Mutating a nanobody against a DUF1841 family protein

The target is a DUF1841 family protein from an Anaerolineae bacterium, and the sequence used may be a single domain of it. The site is made of helices and neighbouring loops, with hydrophobic side chains flanked by charged ones.

Target sequence: MRSKSMEDKYAELRYLTRARLGLIWEMVMNEAELEGENARFAEVLKQHPEYFDIWEQAAALPPEETVLRDGTNPFVHVAIHHTIENQIADHDPPQTAETLEALMRAGYTRHEAIHAIGALLADEIFEILRDDGPFDEAGYVEALRDLARTAKRRRRRRRPRRKAL

Starting nanobody sequence: EVQLVESGGGLVQPGGSLRLSCAASGRTFSDLLLGWFRQAPGQEREFVALIGWSGSRTDYSDSAKGRFTISRDNAKNTVYLQMNSLKPEDTGVYFCAALALDELPQIYWGQGTQVTVSS

In silico complex, binder last:
């Protein structure tokens, strides 16, 4: 039985607007209790101190305001992180958590492992546009398996896959 | 709710060049994944090029590689397609396309601009 399709998880990325992000960050700064998906997203934001100044301004930014930090769109970056955290929490697909564990055994920090998985997810989002088609869950799962397989052959590797998208 | 308006099409001789432009509005431009497609009469619309959110990642169809360059200017909310060494088989309607992260899974399309490569 499937709880959510990858199209549904992609739709969740869409609801992480700059205004919603700003509200969640305000709750973090006021030490409000957060639960579930919102708590997971708050943790993603807290793990990016290089963007704290951006989070503080997020609700007030004009919609057309371009925000890049070192060639990366921080809003896109944390949206991808959030989606991966949801996949892990929901065990859907189960290969996400399996790949995370394999990368960490190979010497990645958890944050670095999430970045490596994020690059795969970003590639699949690109394919939606390129193919004018739906999210390719089977291709994503295959890519996760390949990443995990490669990691098991290494003792320590760091692979920051933060290529700007 | 994303509006895309193409311009820059026209009639050009084989071997010539054109630059297409697409102005975007209605959404934060830097959060859009952008691309160009084309459609010749009686053909299905086909992928030409795409460009990532930061502008650093690009991808091209085999027919476009080495001849076409996609770029984006986030300050002007505009995506470009520089087309060089044009051939008659490049003739068609060129469409700007956008994928927004904060929308349901769908691609927004412009109205298209005609490119005709003929002697």
């Amino acid at each position: 039985m499937r709880s959510k399709s990858m199209e549904d998880k992609y739709a969740e990325l869409r609801y992480l607007t700059r205004a919603r992000l700003g509200l969640i960050w305000e709750m973090v700064m006021n030490e409000a209790e957060l639960e579930g998906e919102n708590a997971r997203f708050a943790e993603v934001l807290k793990q990016h101190p290089e963007y704290f100044d951006i989070w503080e301004q997020a609700a007030a930014l004009p919609p057309e305001e371009t925000v890049l930090r070192d060639g990366t769109n921080p809003f896109v970056h944390v949206a991808i992180h959030h989606t991966i955290e949801n996949q892990i929490a929901d065990h859907d697909p189960p290969q996400t958590a399996e790949t995370l564990e394999a990368l960490m055994r190979a010497g990645y920090t958890r944050h670095e492992a999430i970045h490596a998985i994020g690059a795969l997810l970003a590639d699949e989002i690109f394919e939606i546009l390129r193919d004018d088609g739906p999210f390719d869950e089977a291709g994503y799962v295959e890519a996760l398996r390949d990443l995990a397989r490669t990691a098991k052959r290494r003792r320590r590797r760091r692979r920051p896959r933060r290529k700007a998208l | 709710e994303v509006q895309l308006v193409e311009s820059g099409g026209g009639l050009v001789q084989p071997g010539g060049s054109l630059r297409l432009s697409c102005a975007a509005s209605g959404r934060t431009f830097s959060d859009l994944l952008l691309g160009w497609f084309r459609q010749a009469p009686g053909q299905e619309r086909e992928f030409v090029a795409l460009i990532g959110w930061s502008g650093s990642r690009t991808d091209y169809s085999d027919s476009a590689k080495g001849r076409f360059t996609i770029s984006r200017d986030n300050a002007k909310n505009t995506v470009y397609l520089q087309m060089n060494s044009l051939k008659p088989e490049d003739t068609g309607v060129y469409f700007c396309a956008a994928l927004a992260l904060d929308e349901l899974p769908q691609i927004y399309w412009g109205q298209g601009t005609q490119v005709t490569v003929s002697s």

Every structure here is predicted, and every outcome is computed from those structures rather than measured. Residues are numbered sequentially along each chain, not by an antibody scheme.

In the starting model, binder Leu33, Phe37, Phe47, Leu50, Trp53, Leu99 and Ile107 cover the target helix around Ile125 to Arg130. CDR1 reaches target Arg18 and Asn73, while CDR3 extends to target Tyr10 and Arg14. This design is the first running best.

1. Our model suggests that L34K severely hinders recognition of the target. Leu34 in CDR1 only grazes target Leu129, yet the lysine candidate has no reliable pose. This position usually points into a nanobody's core, so a buried charge may disturb the fold beneath the binding surface. Leucine stays.

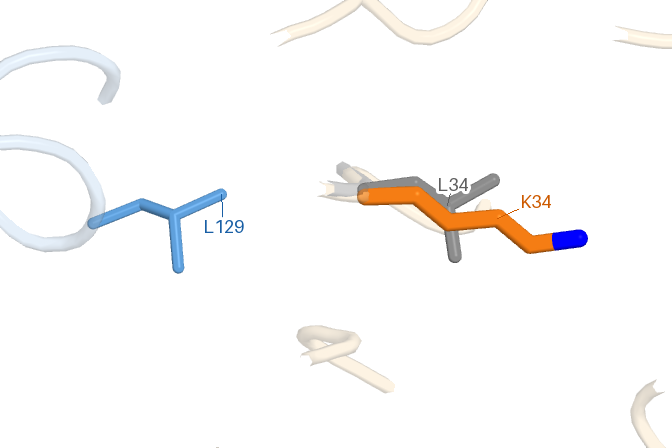
L34K laid onto the earlier pose, with the old side chain in gray, the new one in orange and target Leu129 in blue. Here and below, any dashes link polar atoms that lie close in one sampled model; the description keeps to bonds found in a majority of the models.

2. Computationally, the binder carrying S54L binds less favorably than the running best. Ser54 in CDR2 hydrogen-bonds to the backbone of target Leu165 through both its hydroxyl and its own backbone. Leucine gives up those bonds and rests against target Gly71, apparently a poor exchange, so serine is retained.

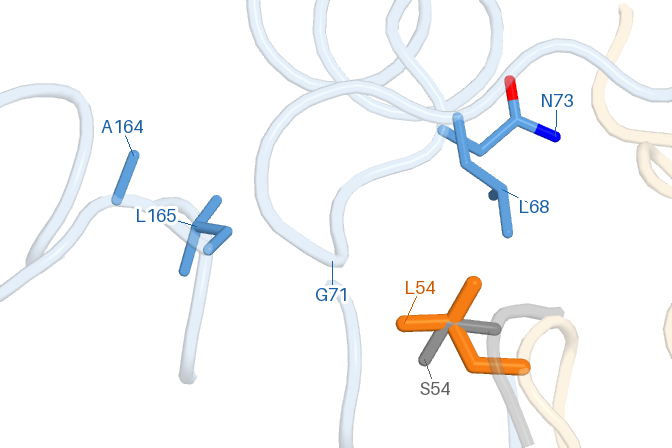
S54L with target Leu68, Gly71, Asn73 and Leu165.

3. For R57G, the predicted change in binding is an increase. Arg57 in CDR2 forms a salt bridge with target Asp123 and lies against target Phe126, whereas glycine makes no lasting contact. The hydroxyl of binder Ser54 also loses its bond to target Leu165, but binder Asp59 is no longer close to the like charge of target Glu127. That pairing returns in later models, so the contacts do not readily explain the gain. R57G is carried forward.

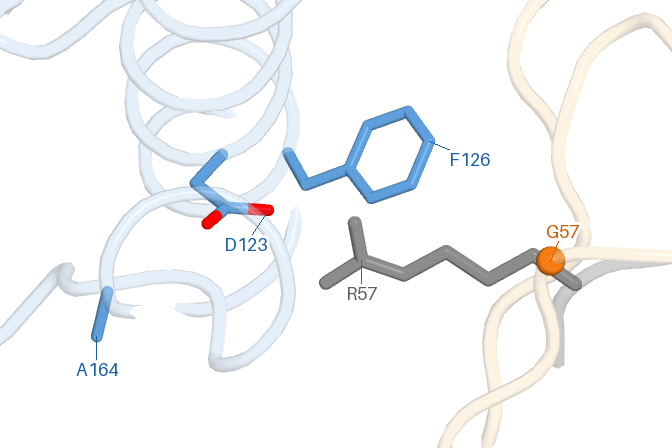
R57G beside target Asp123, Phe126 and Ala164.

4. Our model suggests that P105G enhances recognition of the target. In the running best, Pro105 in CDR3 only brushes target Glu7, Ile128 and Gly133, and glycine likewise just reaches target Ala11. The interesting change is next door: binder Leu101 and Leu104 gain backbone-to-backbone hydrogen bonds with target Leu13 and Ala11, respectively. Binder Leu104 also meets target Glu12, although binder Leu99 leaves target Leu129. Removing the proline ring probably frees the loop to lie along the target's main chain. P105G joins R57G in the running best.

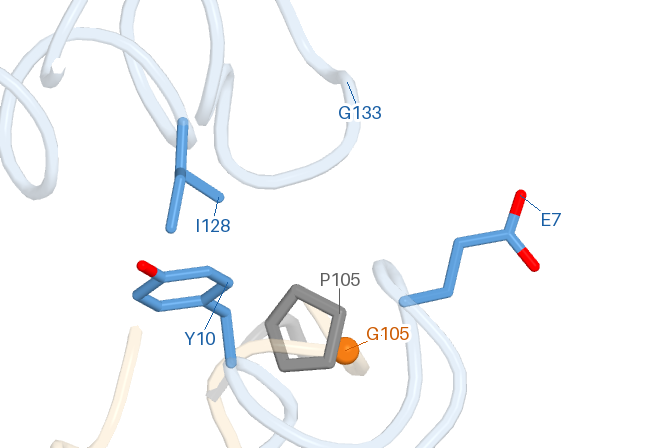
P105G among target Glu7, Tyr10, Ile128 and Gly133.

5. Computationally, the I107Y candidate binds far less favorably than the running best. Ile107 in CDR3 sits against target Leu129 and Asp132, and with tyrosine the binder cannot be placed with confidence. The longer, rigid ring may not fit against the end of this helix. Isoleucine stays.

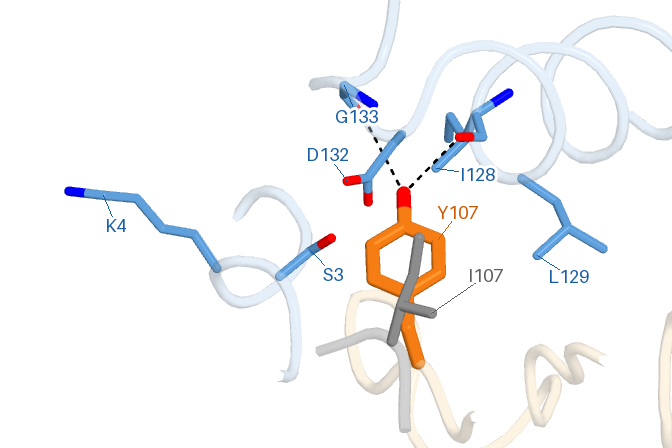
I107Y with target Ile128, Leu129, Asp132 and Gly133.

6. For A97E, the prediction is a large decrease in binding. Ala97, at the base of CDR3, lightly touches target Leu129, and glutamate yields no dependable complex. A carboxylate here would probably be crowded and stripped of water beside that leucine. The mutation is dropped.

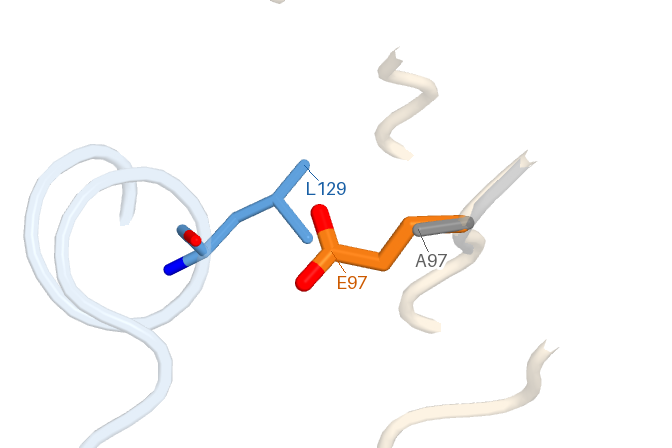
A97E superposed on the earlier pose, near target Leu129.

7. Our model suggests that D31L greatly impairs recognition. Asp31 in CDR1 hydrogen-bonds to target Tyr15 and Asn73, leans on that tyrosine and forms a salt bridge with target Arg18. Leucine can supply none of the polar interactions, which may be why no convincing pose emerges. Aspartate is kept.

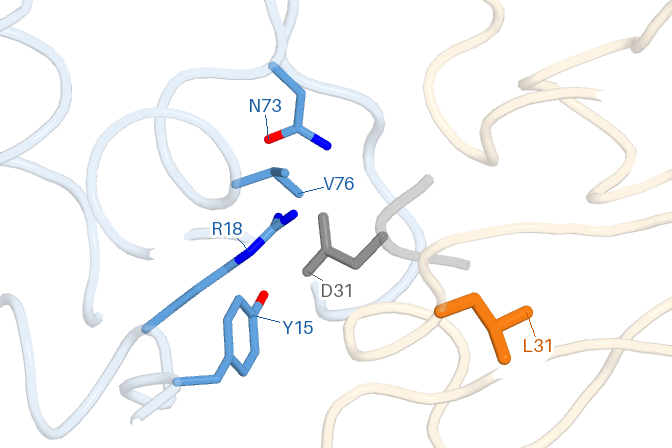
D31L on the earlier pose, with target Tyr15, Arg18, Asn73 and Val76.

8. Computationally, the binder carrying S30Y binds more favorably than the running best. Ser30 in CDR1 touches target Thr66 and bonds through its backbone to target Asn73. Tyrosine instead lies against target Arg18 and hydrogen-bonds to it, and a ring bearing a hydroxyl is a natural partner for arginine. Elsewhere, binder Ser56 meets target Phe126, and binder Asn74 bonds to target Thr66. These gains apparently outweigh the lost links from binder Thr28, Asp31 and Leu33 to target Pro63, Arg18 and Leu129, respectively, so that salt bridge seems dispensable here. S30Y is carried forward.

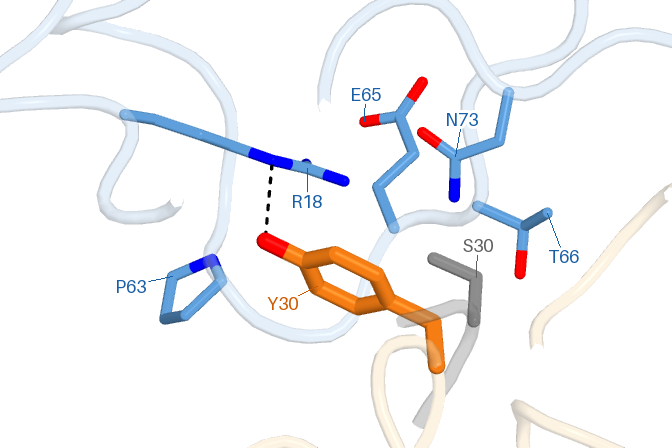
S30Y with target Arg18, Pro63, Thr66 and Asn73.

9. For D59T, predicted binding falls sharply. Asp59 in CDR2 forms a salt bridge with target Arg130 while sitting near target Glu127. Neutral threonine would remove both the attraction and the repulsion, and the candidate has no trustworthy pose, suggesting that the attraction matters more. Aspartate stays.

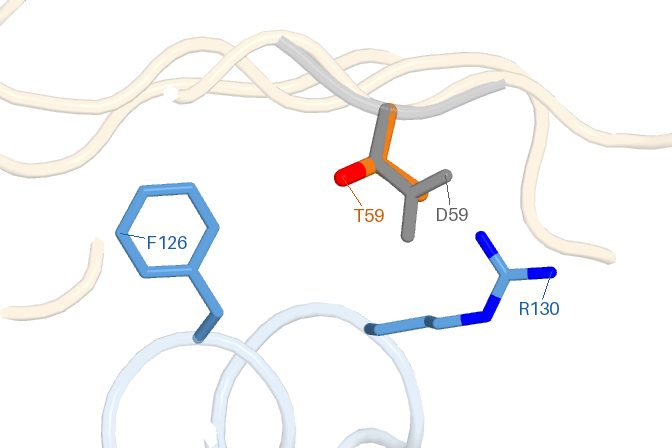
D59T overlaid on the earlier pose, with target Phe126 and Arg130.

10. Our model suggests that G35V strongly hinders recognition. Gly35, at the end of CDR1, is just within reach of target Leu129, and valine leaves the binding mode unresolved. Glycine probably leaves room for that leucine, room that a branched side chain would take up. The running best is unchanged.

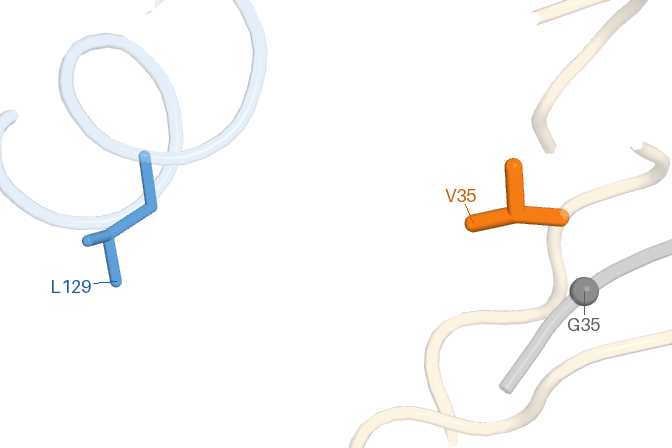
G35V next to target Leu129.

11. Computationally, the Y30W candidate binds much less favorably than the running best. Tryptophan still lies against target Arg18 and adds contacts with target Phe75 and Val76, but tyrosine's hydrogen bond is gone and the pose shifts. Binder Leu101 and Leu104 lose their backbone bonds to target Leu13 and Ala11. The larger ring seems to gain local packing at the expense of CDR3's alignment. Tyrosine is retained.

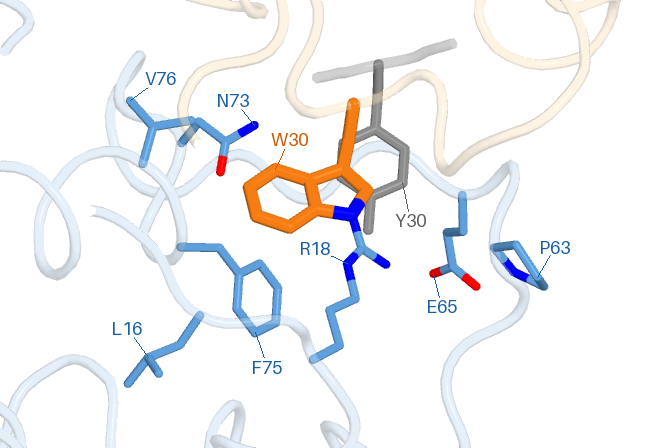
Y30W among target Arg18, Asn73, Phe75 and Val76.

12. For S56D, the predicted change in binding is a large decrease. Ser56 in CDR2 rests on target Phe126, while aspartate finds no stable partner. The binder shifts: its Trp53 leaves target Ile80 and Ala122, and its Asn74 loses the bond to target Thr66. New contacts from binder Ser54 to target Gly71 and binder Asp102 to target Arg14 do not compensate. A negative charge may be poorly tolerated beside the aromatic ring, and serine stays.

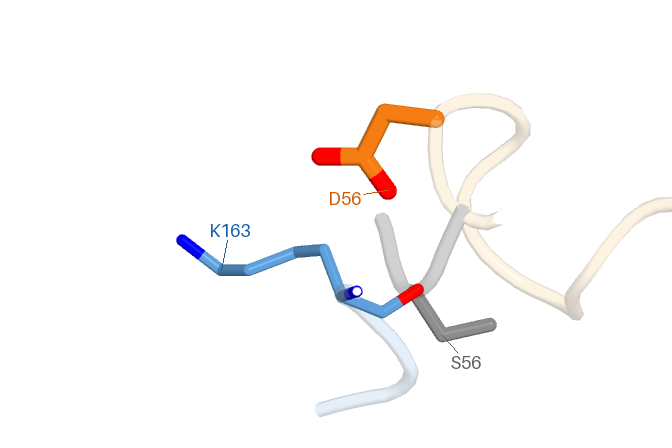
S56D with target Lys163, the old binder laid onto the new pose.

13. Our model suggests that L101I severely weakens recognition. Leu101 in CDR3 contacts target Leu13 and Val76. Isoleucine keeps both and adds target Tyr15, and binder Leu33, Trp53 and Leu104 gain packing too. What disappears is the backbone hydrogen bond to target Leu13. Branching next to the main chain may spoil the geometry of that bond, a cost that extra packing does not seem to repay. Leucine is kept.

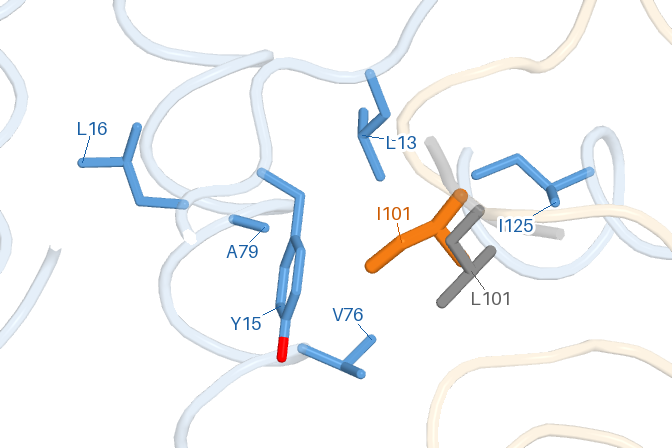
L101I with target Leu13, Tyr15, Val76 and Ile125.

14. Computationally, the binder carrying G52W binds far less favorably than the running best. Gly52 in CDR2 skims target Phe126, and tryptophan gives no credible pose. The indole likely competes for the space that this phenylalanine occupies, so glycine remains.

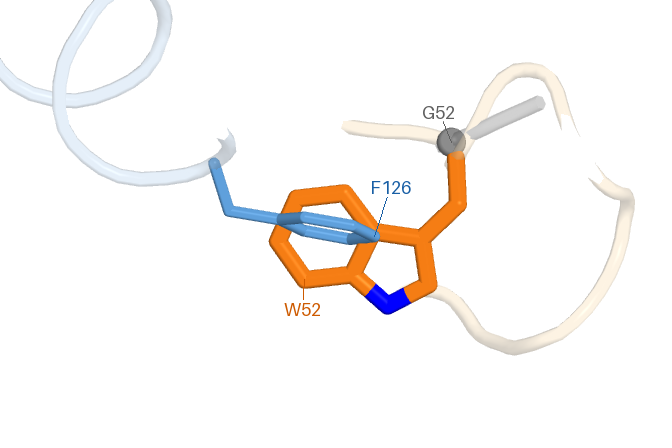
G52W placed on the earlier pose, beside target Phe126.

15. For L99M, the prediction is a steep drop in binding. Leu99 in CDR3 contacts target Ile128, and methionine reaches target Ile125 as well. However, binder Leu101 and Leu104 lose their backbone bonds to target Leu13 and Ala11, along with the packing against that alanine. The longer side chain may nudge the loop out of register. The mutation is discarded.

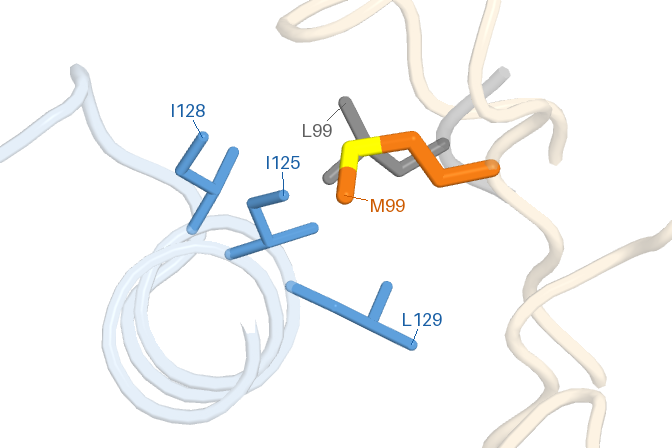
L99M with target Ile125, Ile128 and Leu129.

16. Our model suggests that E103V greatly hinders recognition. Glu103 in CDR3 makes only glancing contact with target Ala11 and Glu12, yet the valine candidate has no reliable pose. Those contacts do not explain the loss, though valine might alter the loop's shape. Glutamate stays.

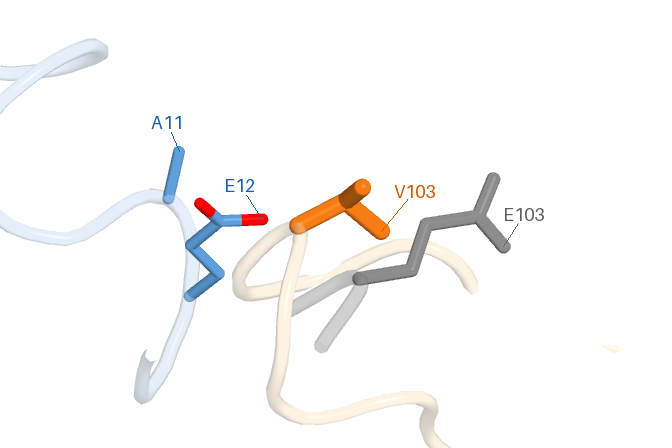
E103V on the earlier pose, with target Ala11 and Glu12.

The best design overall is candidate 8, carrying S30Y+R57G+P105G. It is predicted to bind far better than the starting nanobody, and its interface is modelled with confidence.

Final sequence: EVQLVESGGGLVQPGGSLRLSCAASGRTFYDLLLGWFRQAPGQEREFVALIGWSGSGTDYSDSAKGRFTISRDNAKNTVYLQMNSLKPEDTGVYFCAALALDELGQIYWGQGTQVTVSS

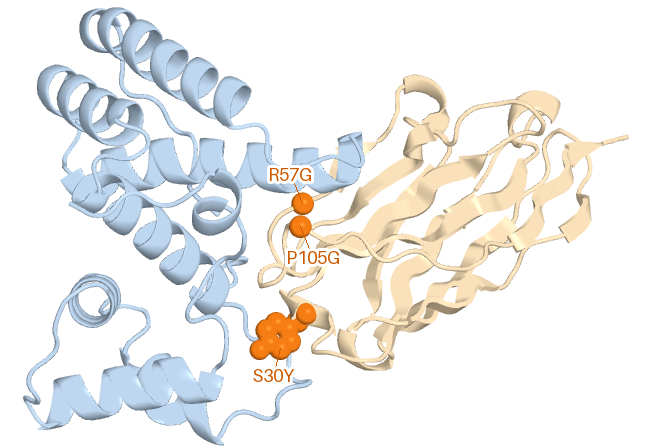
The whole final complex, with the target in pale blue, the binder in pale orange and the S30Y+R57G+P105G changes as orange spheres.

The predictions favor a hydrophobic face against target Ile125, Phe126, Ile128 and Leu129, supplied by binder Leu33, Phe37, Leu50, Trp53, Leu99, Leu104 and Ile107. Small binder residues at Gly35, Gly52, Ser56 and Ala97 appear to make room for that helix. At the edges, binder Asp59 pairs with target Arg130, and binder Tyr30 offers target Arg18 both a ring and a hydrogen bond. In CDR3, the predictions favor backbone pairing of Leu101 and Leu104 with target Leu13 and Ala11, apparently helped by glycine at 105. They also prefer glycine to arginine at binder position 57. They disfavor bulk or charge in the tight spaces, a charge at binder position 34, hydrophobic replacements for binder Asp31 or Glu103, and even conservative mutations that add packing while breaking the CDR3 backbone bonds.